# Changing a nanobody's loops against a Lactobacillales N-acetyltransferase

The target is an N-acetyltransferase from Lactobacillales.

Target sequence: MKIAMGLLSFISDFKDFDRLNKLCEKYQNEDNRALYLWKDEDTENFIGVIGVEFDDEDVLVRQIAVNPSFRHEGIAHKMLDAVQEINRKKSLMGTLELTSILTHWKEAPK

Starting nanobody, numbered sequentially rather than by an antibody scheme: EVQLVESGGGLVQPGGSLRLSCAASGRTSGVKAMGWYRQAPGKGRELVAGIIAYTGYTGYADSVKGRFTISRDNAKNTLYLQMNSLRPEDTAVYYCAFSPIIIIGLGGDDYDYWGQGTLVTVSS

The two are predicted to dock like this:
Amino acid sequence: MKIAMGLLSFISDFKDFDRLNKLCEKYQNEDNRALYLWKDEDTENFIGVIGVEFDDEDVLVRQIAVNPSFRHEGIAHKMLDAVQEINRKKSLMGTLELTSILTHWKEAPK
Amino acid sequence: EVQLVESGGGLVQPGGSLRLSCAASGRTSGVKAMGWYRQAPGKGRELVAGIIAYTGYTGYADSVKGRFTISRDNAKNTLYLQMNSLRPEDTAVYYCAFSPIIIIGLGGDDYDYWGQGTLVTVSS
């Protein structure tokens, strides 16, 4: 959880420690919420996090963060690909704030 | 906190079968992922099989696909690994692990809760 908190704190709303703690409590207490951590194979560092809420038909992406020091072309897209692969029965959707990222991801050439 | 105790390891001949059990005690309500890892002598830990708690989706390492089956009994808070058609290269200490976070990619020590391990020896 500490690694996930560090990555989530790159999101401006969660630089506030109280908001960050409340978010992490939701993921711990709500069975239909999960955090995915991305480990970079080259450096073996955790460089990204995706927070989701599961639904019967969809996976709602609520948070995406990538460590700015490790930004590589397509890291966010690779993370979304991996989450989709794990949840291949469901469609990935995003919150309003993430609509642009999700739209670009869906339109990107495979 | 979650405490994990593995059992079911032992000596078995090639082609044999074993069923590993992982009994979980304590609070399991925050667990999102469960899995089996193994560590052969002189090697790092590798993921063998995993299951996502909410969706039930399972995944296997290529080396064990078709031979091993991961399952769980929610009523008993127990995770199982059925190992069939065992080979000498399956010889390792097997660990169960529970995590409140789902890890994307291979990471041997990224789970929050680990058992002490159970030895599986496959030898003729």

Every structure and binding change here is a computed prediction, not a measurement.

## Y54W+T55H

Both changes put larger rings into the binder's CDR2. The starting design has no reliable docking position, so the old residues have no contacts to assign. The binder with Y54W+T55H is predicted to roughly match the running best. It also fails to settle on the target, and the starting design stays.

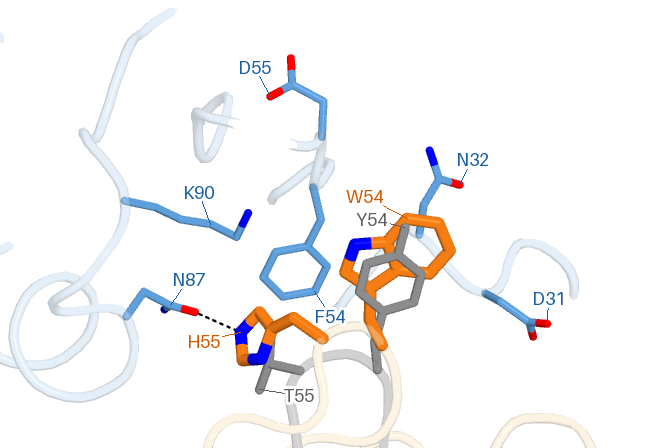
Binder changes Y54W+T55H, with old side chains in gray and new ones in orange, near target D31, N32 and F54 in blue. These views use one predicted model apiece and draw its polar contacts as dashes; the description keeps to bonds found in a majority of the models.

## T55V+G105P

Valine replaces a CDR2 threonine and proline replaces a CDR3 glycine, neither of which has a defined partner. What this variant does to predicted binding is improve it greatly, making it the running best.

A definite pose appears, with binder V55 against target F54 and binder P105 against target W38. Proline may restrain the loop while offering its ring to the tryptophan, and valine suits a phenylalanine surface. The changes arrive together, so neither gets sole credit.

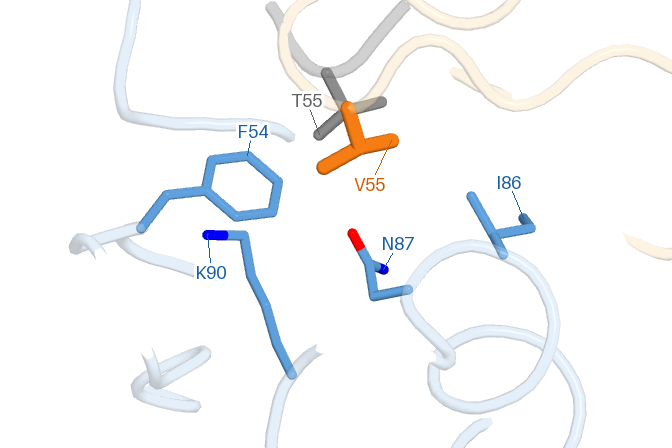
Binder T55V beside target F54, I86, N87 and K90.

## G30N+I101E+L106Y

In CDR1, binder G30 grazes target Q28 and D31. In CDR3, I101 rests on target M1, L35 and L37, and L106 on target I86. Should these changes be made, recognition of the target is expected to improve, and all three carry forward.

Binder N30 now lies against target Q28. E101 still covers target L35 and L37 and hydrogen-bonds to the backbone of M1; plausibly its methylenes do the packing while its carboxylate supplies the bond. The gain comes even though binder Y106 finds no stable partner and binder K32 loses a hydrogen bond to the target D31 backbone.

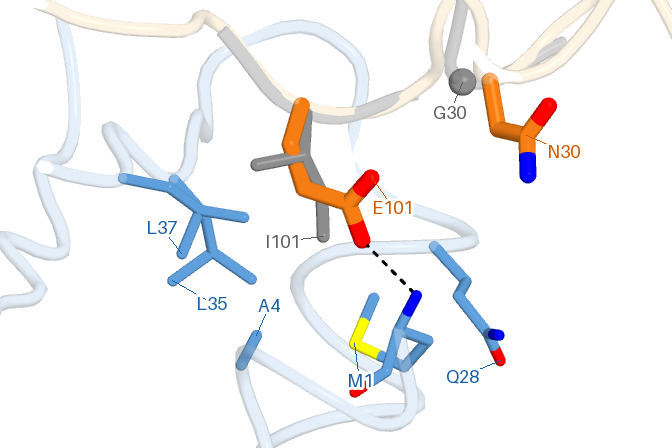
Binder I101E and G30N with target M1, Q28, L35 and L37.

## V55T+P100L+I104L

Binder V55 touches target F54, while P100 in CDR3 has no lasting contact. I104 sits against target Y36, W38, M79 and A82 and pairs its backbone with those of L37 and K39. The binder with V55T+P100L+I104L is predicted to outbind the running best, and replaces it.

The restored T55 still touches target F54, so valine is not required there. L100 makes no stable contact, and L104 keeps the old partners except target M79. Elsewhere, binder Y54 gains target D31 and binder I52 loses target I86. These contacts do not clearly explain the gain.

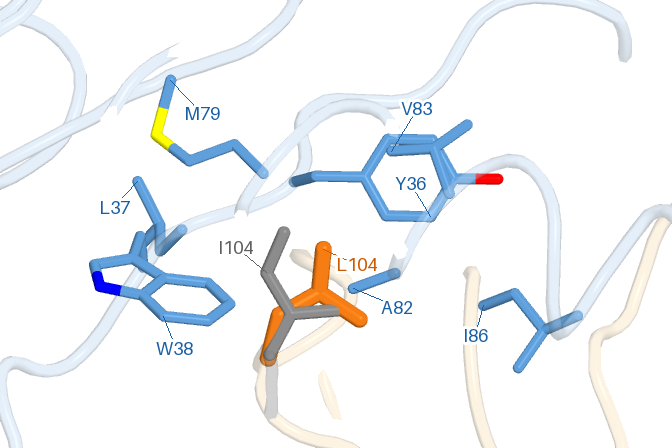
Binder I104L among target Y36, W38, M79 and A82.

## L104P+Y106L

Binder L104 packs against target Y36, W38 and A82 and pairs with the L37 and K39 backbone, while Y106 now rests on target I86. What this variant does to modelled binding is reduce it sharply, so it is dropped.

The pose shifts. P104 loses the backbone pairing and target W38, binder I103 leaves target L37, binder P105 leaves W38, and L106 only brushes target I86. Proline is the likelier culprit: it has no backbone NH to donate to a strand, whereas leucine at 106 is present in an earlier docked design.

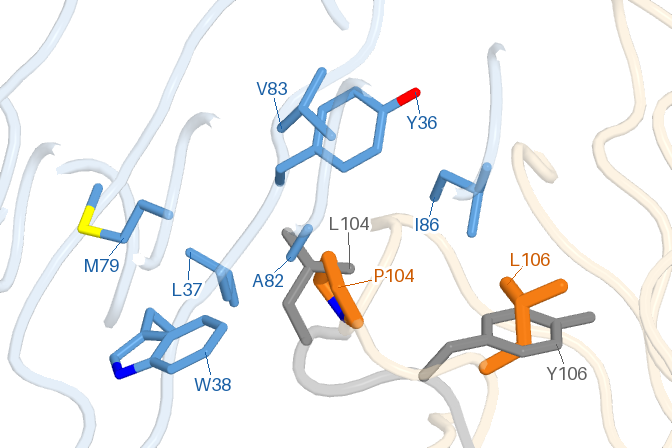
Binder L104P+Y106L with target Y36, L37, W38 and I86.

## I102V+L104Y+P105L

Binder I102 pairs with the backbone of target L35 and L37 and touches Y36; binder L104 and P105 share target W38. Should these CDR3 changes be made, predicted recognition will deteriorate severely, so the running best stays. No dependable pose remains. Tyrosine may be too large for the space at 104, though losing proline's restraint could also matter.

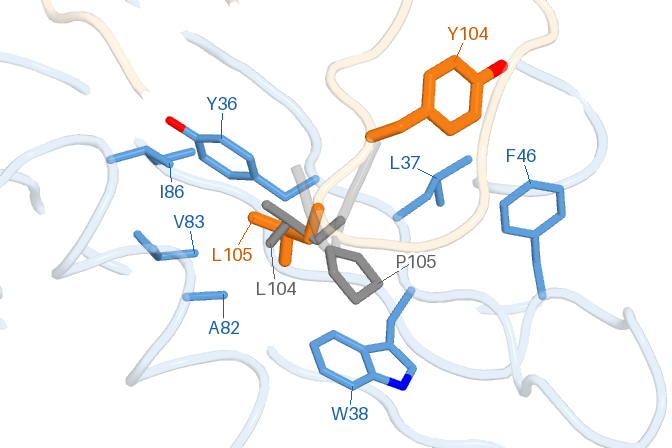
Binder L104Y and P105L near target Y36, W38 and F46.

## T55I+Y57T

In CDR2, binder T55 contacts target F54 and binder Y57 contacts target I86. The binder with T55I+Y57T is predicted to underperform the running best and is not kept. I55 still meets target F54, but T57 hardly reaches I86. The shorter side chain probably gives up useful coverage of that target helix, although an effect of I55 cannot be excluded.

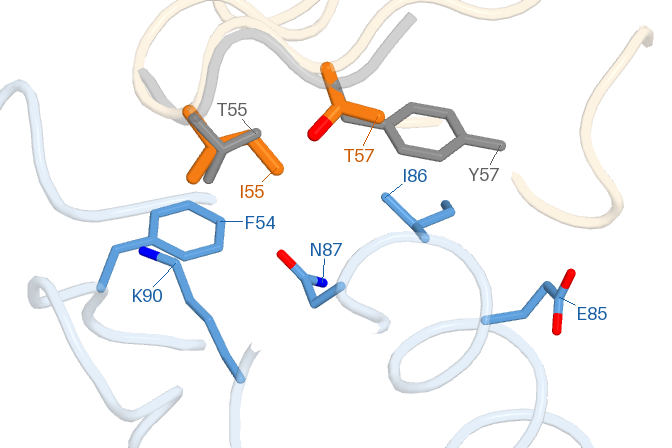
Binder T55I+Y57T beside target F54 and I86.

## I102M+L104I+D110E

Binder I102 and L104 line the target strand from L35 to K39. D110, further along CDR3, forms a salt bridge with target K39 and touches F46. The computed effect of this variant on binding is a large reduction, and it is discarded.

The binder no longer docks reliably. Isoleucine at 104 is compatible with docking in earlier designs, which points toward the more flexible M102, the longer E110 or the combination.

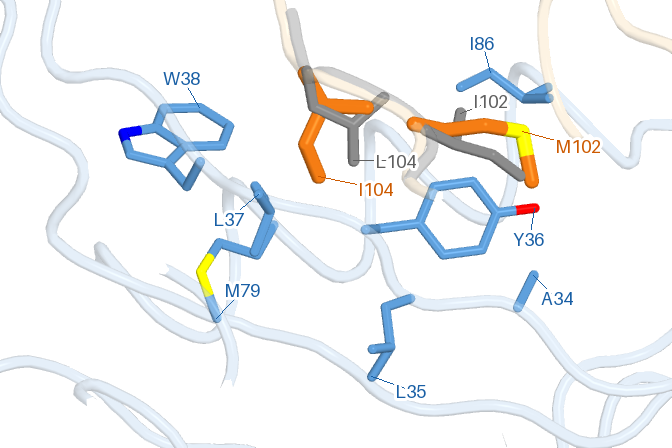
Binder L104I and I102M along target L35, Y36, L37 and W38.

## Y54E+E101D+L104I

Binder Y54 covers target D31, N32 and F54, E101 bonds to the target M1 backbone, and L104 meets target Y36 and W38. With these changes, recognition is expected to deteriorate greatly, and none is retained.

There is no trustworthy pose to inspect. Glutamate at 54 would put a negative charge near target D31, and aspartate at 101 may be too short to reach target M1.

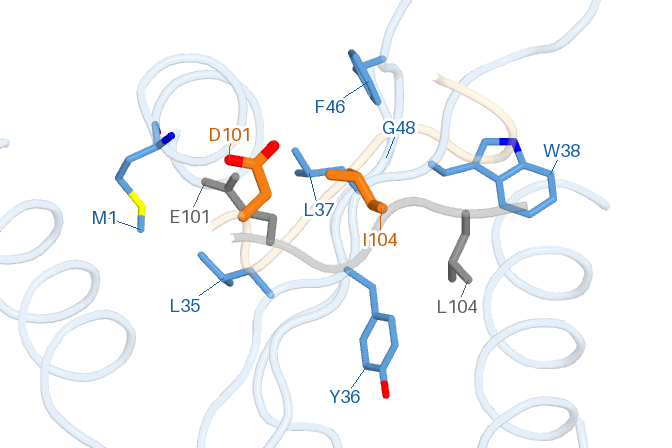
Binder L104I and E101D, laid onto the earlier design's pose, with target M1, L35, L37 and W38.

## K32I+T55V+L104S

In CDR1, binder K32 hydrogen-bonds to the backbone of target Y27, E30 and R33. T55 touches target F54, and L104 touches target Y36, W38 and A82. The binder with these changes is predicted to fall far short of the running best, which stands.

Docking becomes uncertain. Isoleucine cannot replace lysine's side-chain hydrogen bonds, and serine offers little to a hydrophobic patch. Either seems a likelier cause than V55, which is tolerated in earlier designs.

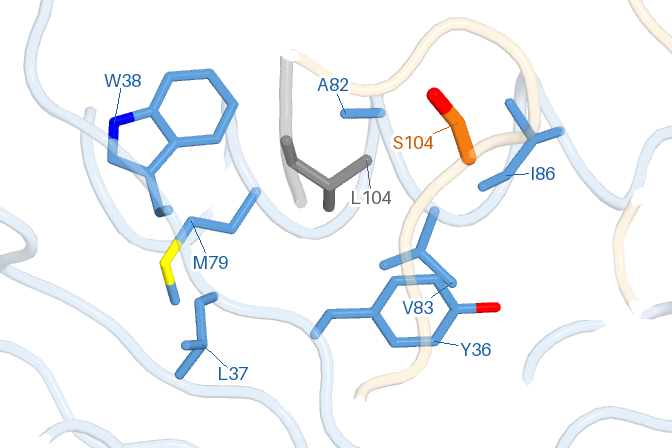
Binder L104S, laid onto the earlier design's pose, near target Y36, W38 and A82.

## Y54S+Y57A+E101L

Binder Y54 lies on target D31, N32 and F54, Y57 on target I86, and E101 reaches target M1. What this variant does to predicted binding is weaken it greatly, so it is set aside.

No clear pose emerges. Since an earlier design docks with hydrophobic isoleucine at 101, stripping both aromatic rings from CDR2 may be the larger problem.

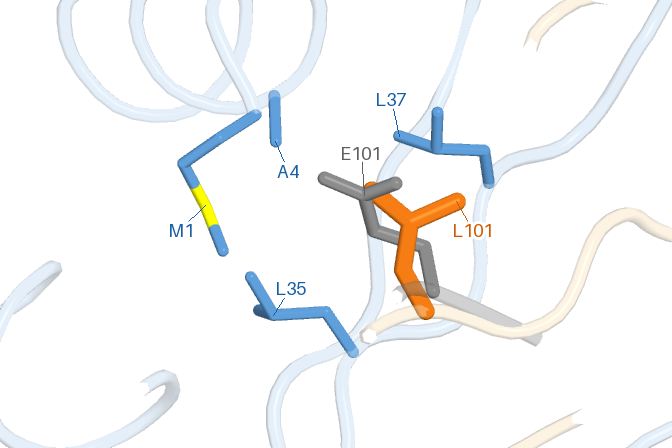
Binder E101L with target M1, A4, L35 and L37.

## K32F+Y57R+L104I

Binder K32 bonds to the target backbone around E30, Y57 leans on target I86, and L104 on target Y36 and W38. Should these changes be made, modelled recognition will deteriorate sharply, leaving the running best in place.

The binder cannot be placed with confidence. Phenylalanine lacks lysine's donor group, and arginine brings charge to a nonpolar contact; both could contribute.

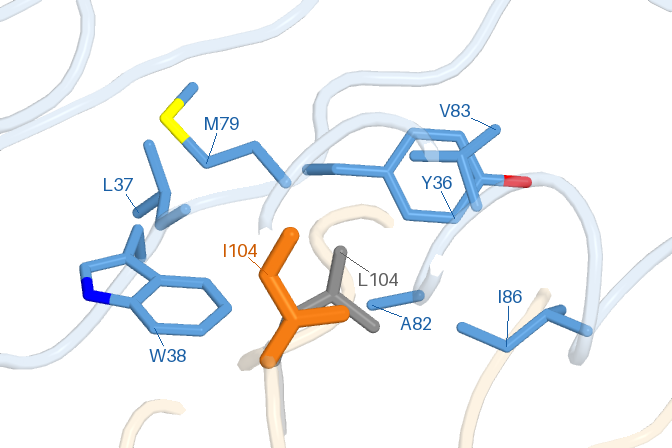
Binder L104I near target Y36, W38, M79 and A82.

## T55P+E101Y+D110N

Binder T55 touches target F54, E101 bonds to target M1, and D110 pairs with the charge of target K39. The binder with T55P+E101Y+D110N is predicted to underperform the running best by a wide margin and is dropped.

It still docks. P55 contacts target I86 instead of F54, Y101 keeps target L35 and L37 without the M1 bond, and N110 keeps target F46 but loses K39. Binder K32 trades its bonds to target Y27 and E30 for one to D31 and contact with A34. Binder N30 gains a bond to the target Q28 backbone, and binder Y54 leaves target D31. The new contacts apparently do not repay the lost ones, including the salt bridge.

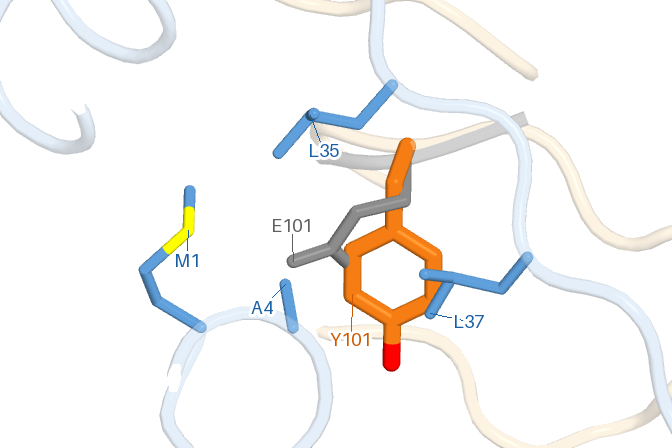
Binder E101Y beside target M1, L35 and L37.

## I102F+D110M

Binder I102 lies against target Y36 within the strand pairing, and D110 engages target K39 and F46. What this variant does to computed binding is cut it steeply, so it is not kept. It has no settled pose. Methionine cannot form the salt bridge, and phenylalanine may crowd the paired backbones, but the effects cannot be separated.

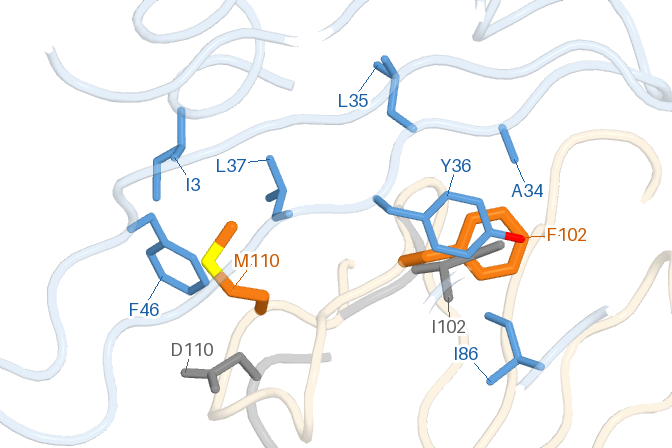
Binder I102F+D110M with target L35, Y36, L37 and F46.

## T55I+E101G+D110E

Binder T55 meets target F54, E101 spans target M1, L35 and L37, and D110 bridges to target K39. If these changes are made, recognition is predicted to become far worse, and the running best holds.

The docking position is unresolved. Glycine removes the side chain at 101 and may loosen the loop. Glutamate at 110 keeps the charge but could position it poorly.

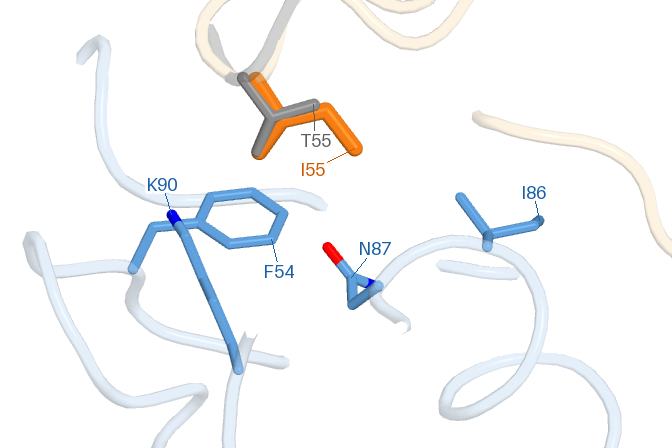
Binder T55I near target F54, I86, N87 and K90.

## S29M+K32I+I103T

In CDR1, binder S29 skims target D31 and K32 bonds to the nearby target backbone. In CDR3, I103 packs against target L37 and F46. The binder with these changes is expected to trail the running best badly and is discarded.

No convincing pose is found. Losing lysine's hydrogen bonds and making 103 smaller and more polar are both plausible causes.

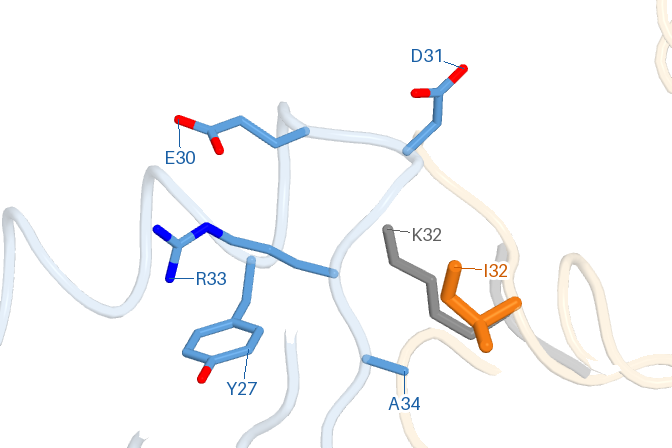
Binder K32I with target Y27, E30, D31 and R33.

## K32H+Y57R+E101F

Binder K32 reaches the backbone of target Y27, E30 and R33, Y57 covers target I86, and E101 bonds to target M1. This variant's predicted effect on binding is a major reduction, so nothing carries forward.

Its placement is unreliable. Histidine can donate hydrogen bonds but probably lacks lysine's reach, while the other changes remove a tyrosine ring at 57 and a hydrogen-bond acceptor at 101.

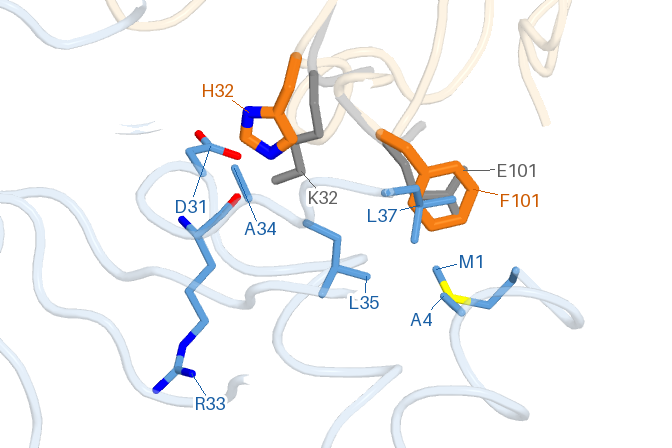
Binder K32H and E101F near target M1, D31, R33 and L35.

## N30L+E101N+L104T

Binder N30 rests on target Q28, E101 contacts target M1, L35 and L37, and L104 contacts target Y36, W38 and A82. Should these changes be made, computed recognition will fall drastically, so the running best is unchanged.

The binder has no well-defined pose. Threonine may underfill the hydrophobic site, and asparagine is shorter than glutamate and uncharged. The part L30 plays is unclear.

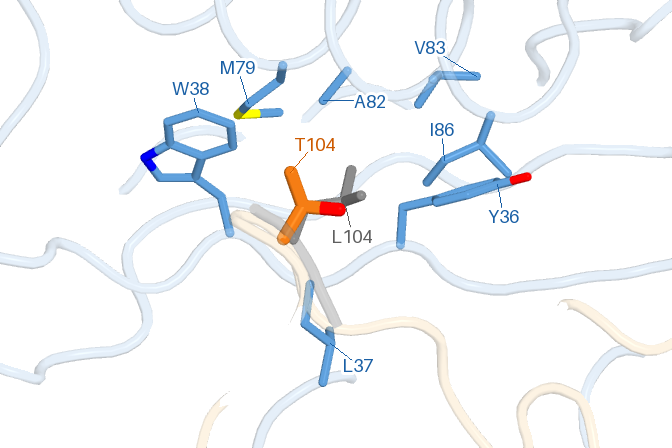
Binder L104T among target Y36, W38 and A82.

## R27G+L104V+D110S

In CDR1, binder R27 hydrogen-bonds to target N29. L104 sits against target Y36, W38 and A82, and D110 bridges to target K39. The binder with R27G+L104V+D110S is predicted to bind far more weakly than the running best and is not kept.

Reliable docking is lost. Each change shortens a contacting side chain, so the loss may be cumulative.

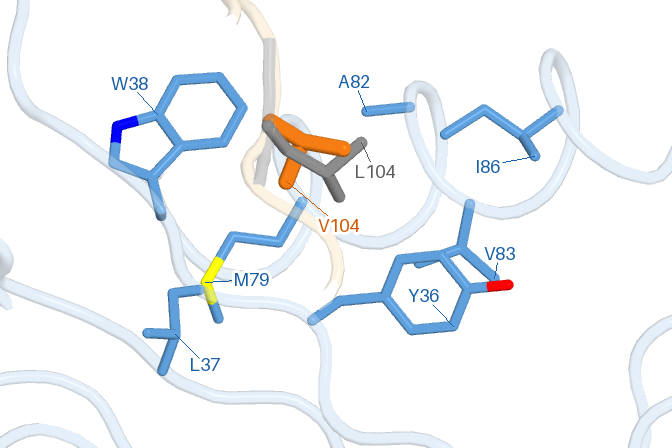
Binder L104V beside target Y36, W38 and A82.

## The resulting design and what the target wants

The best design overall comes from V55T+P100L+I104L and is predicted to bind far better than the start. It carries G30N+P100L+I101E+I104L+G105P+L106Y, with position 55 back at threonine.

Final sequence: EVQLVESGGGLVQPGGSLRLSCAASGRTSNVKAMGWYRQAPGKGRELVAGIIAYTGYTGYADSVKGRFTISRDNAKNTLYLQMNSLRPEDTAVYYCAFSLEIILPYGGDDYDYWGQGTLVTVSS

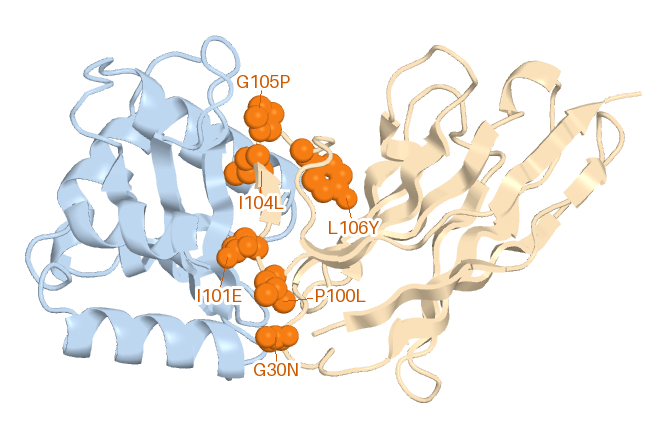
The whole final complex, with the target in pale blue, the binder in pale orange and side chains that differ from the start as orange spheres.

The predictions favor a CDR3 that pairs, backbone to backbone, with the target strand from L35 to K39. Binder I102 and L104 make that pairing and, with I103 and P105, lay nonpolar side chains over target Y36, L37, W38, F46 and A82. Leucine at 104 belongs to the best combination, though isoleucine can also dock. Acidic residues flank this stretch: E101 reaches the target M1 backbone, and D110 pairs with target K39.

Outside CDR3, the predictions favor a long hydrogen-bond donor at binder K32 and aromatic rings at Y54 and Y57, facing target F54 and I86 respectively. Position 55 accepts threonine or valine. Binder R27, N30 and Y106 add contacts with target N29, Q28 and I86.

The predictions argue against proline, tyrosine or smaller residues at 104, replacing K32, I102 or D110, and trimming the CDR2 tyrosines. Even variants that keep the charge but alter the length at 101 or 110 fare poorly. Every variant combines changes, so these preferences for single positions remain inferences.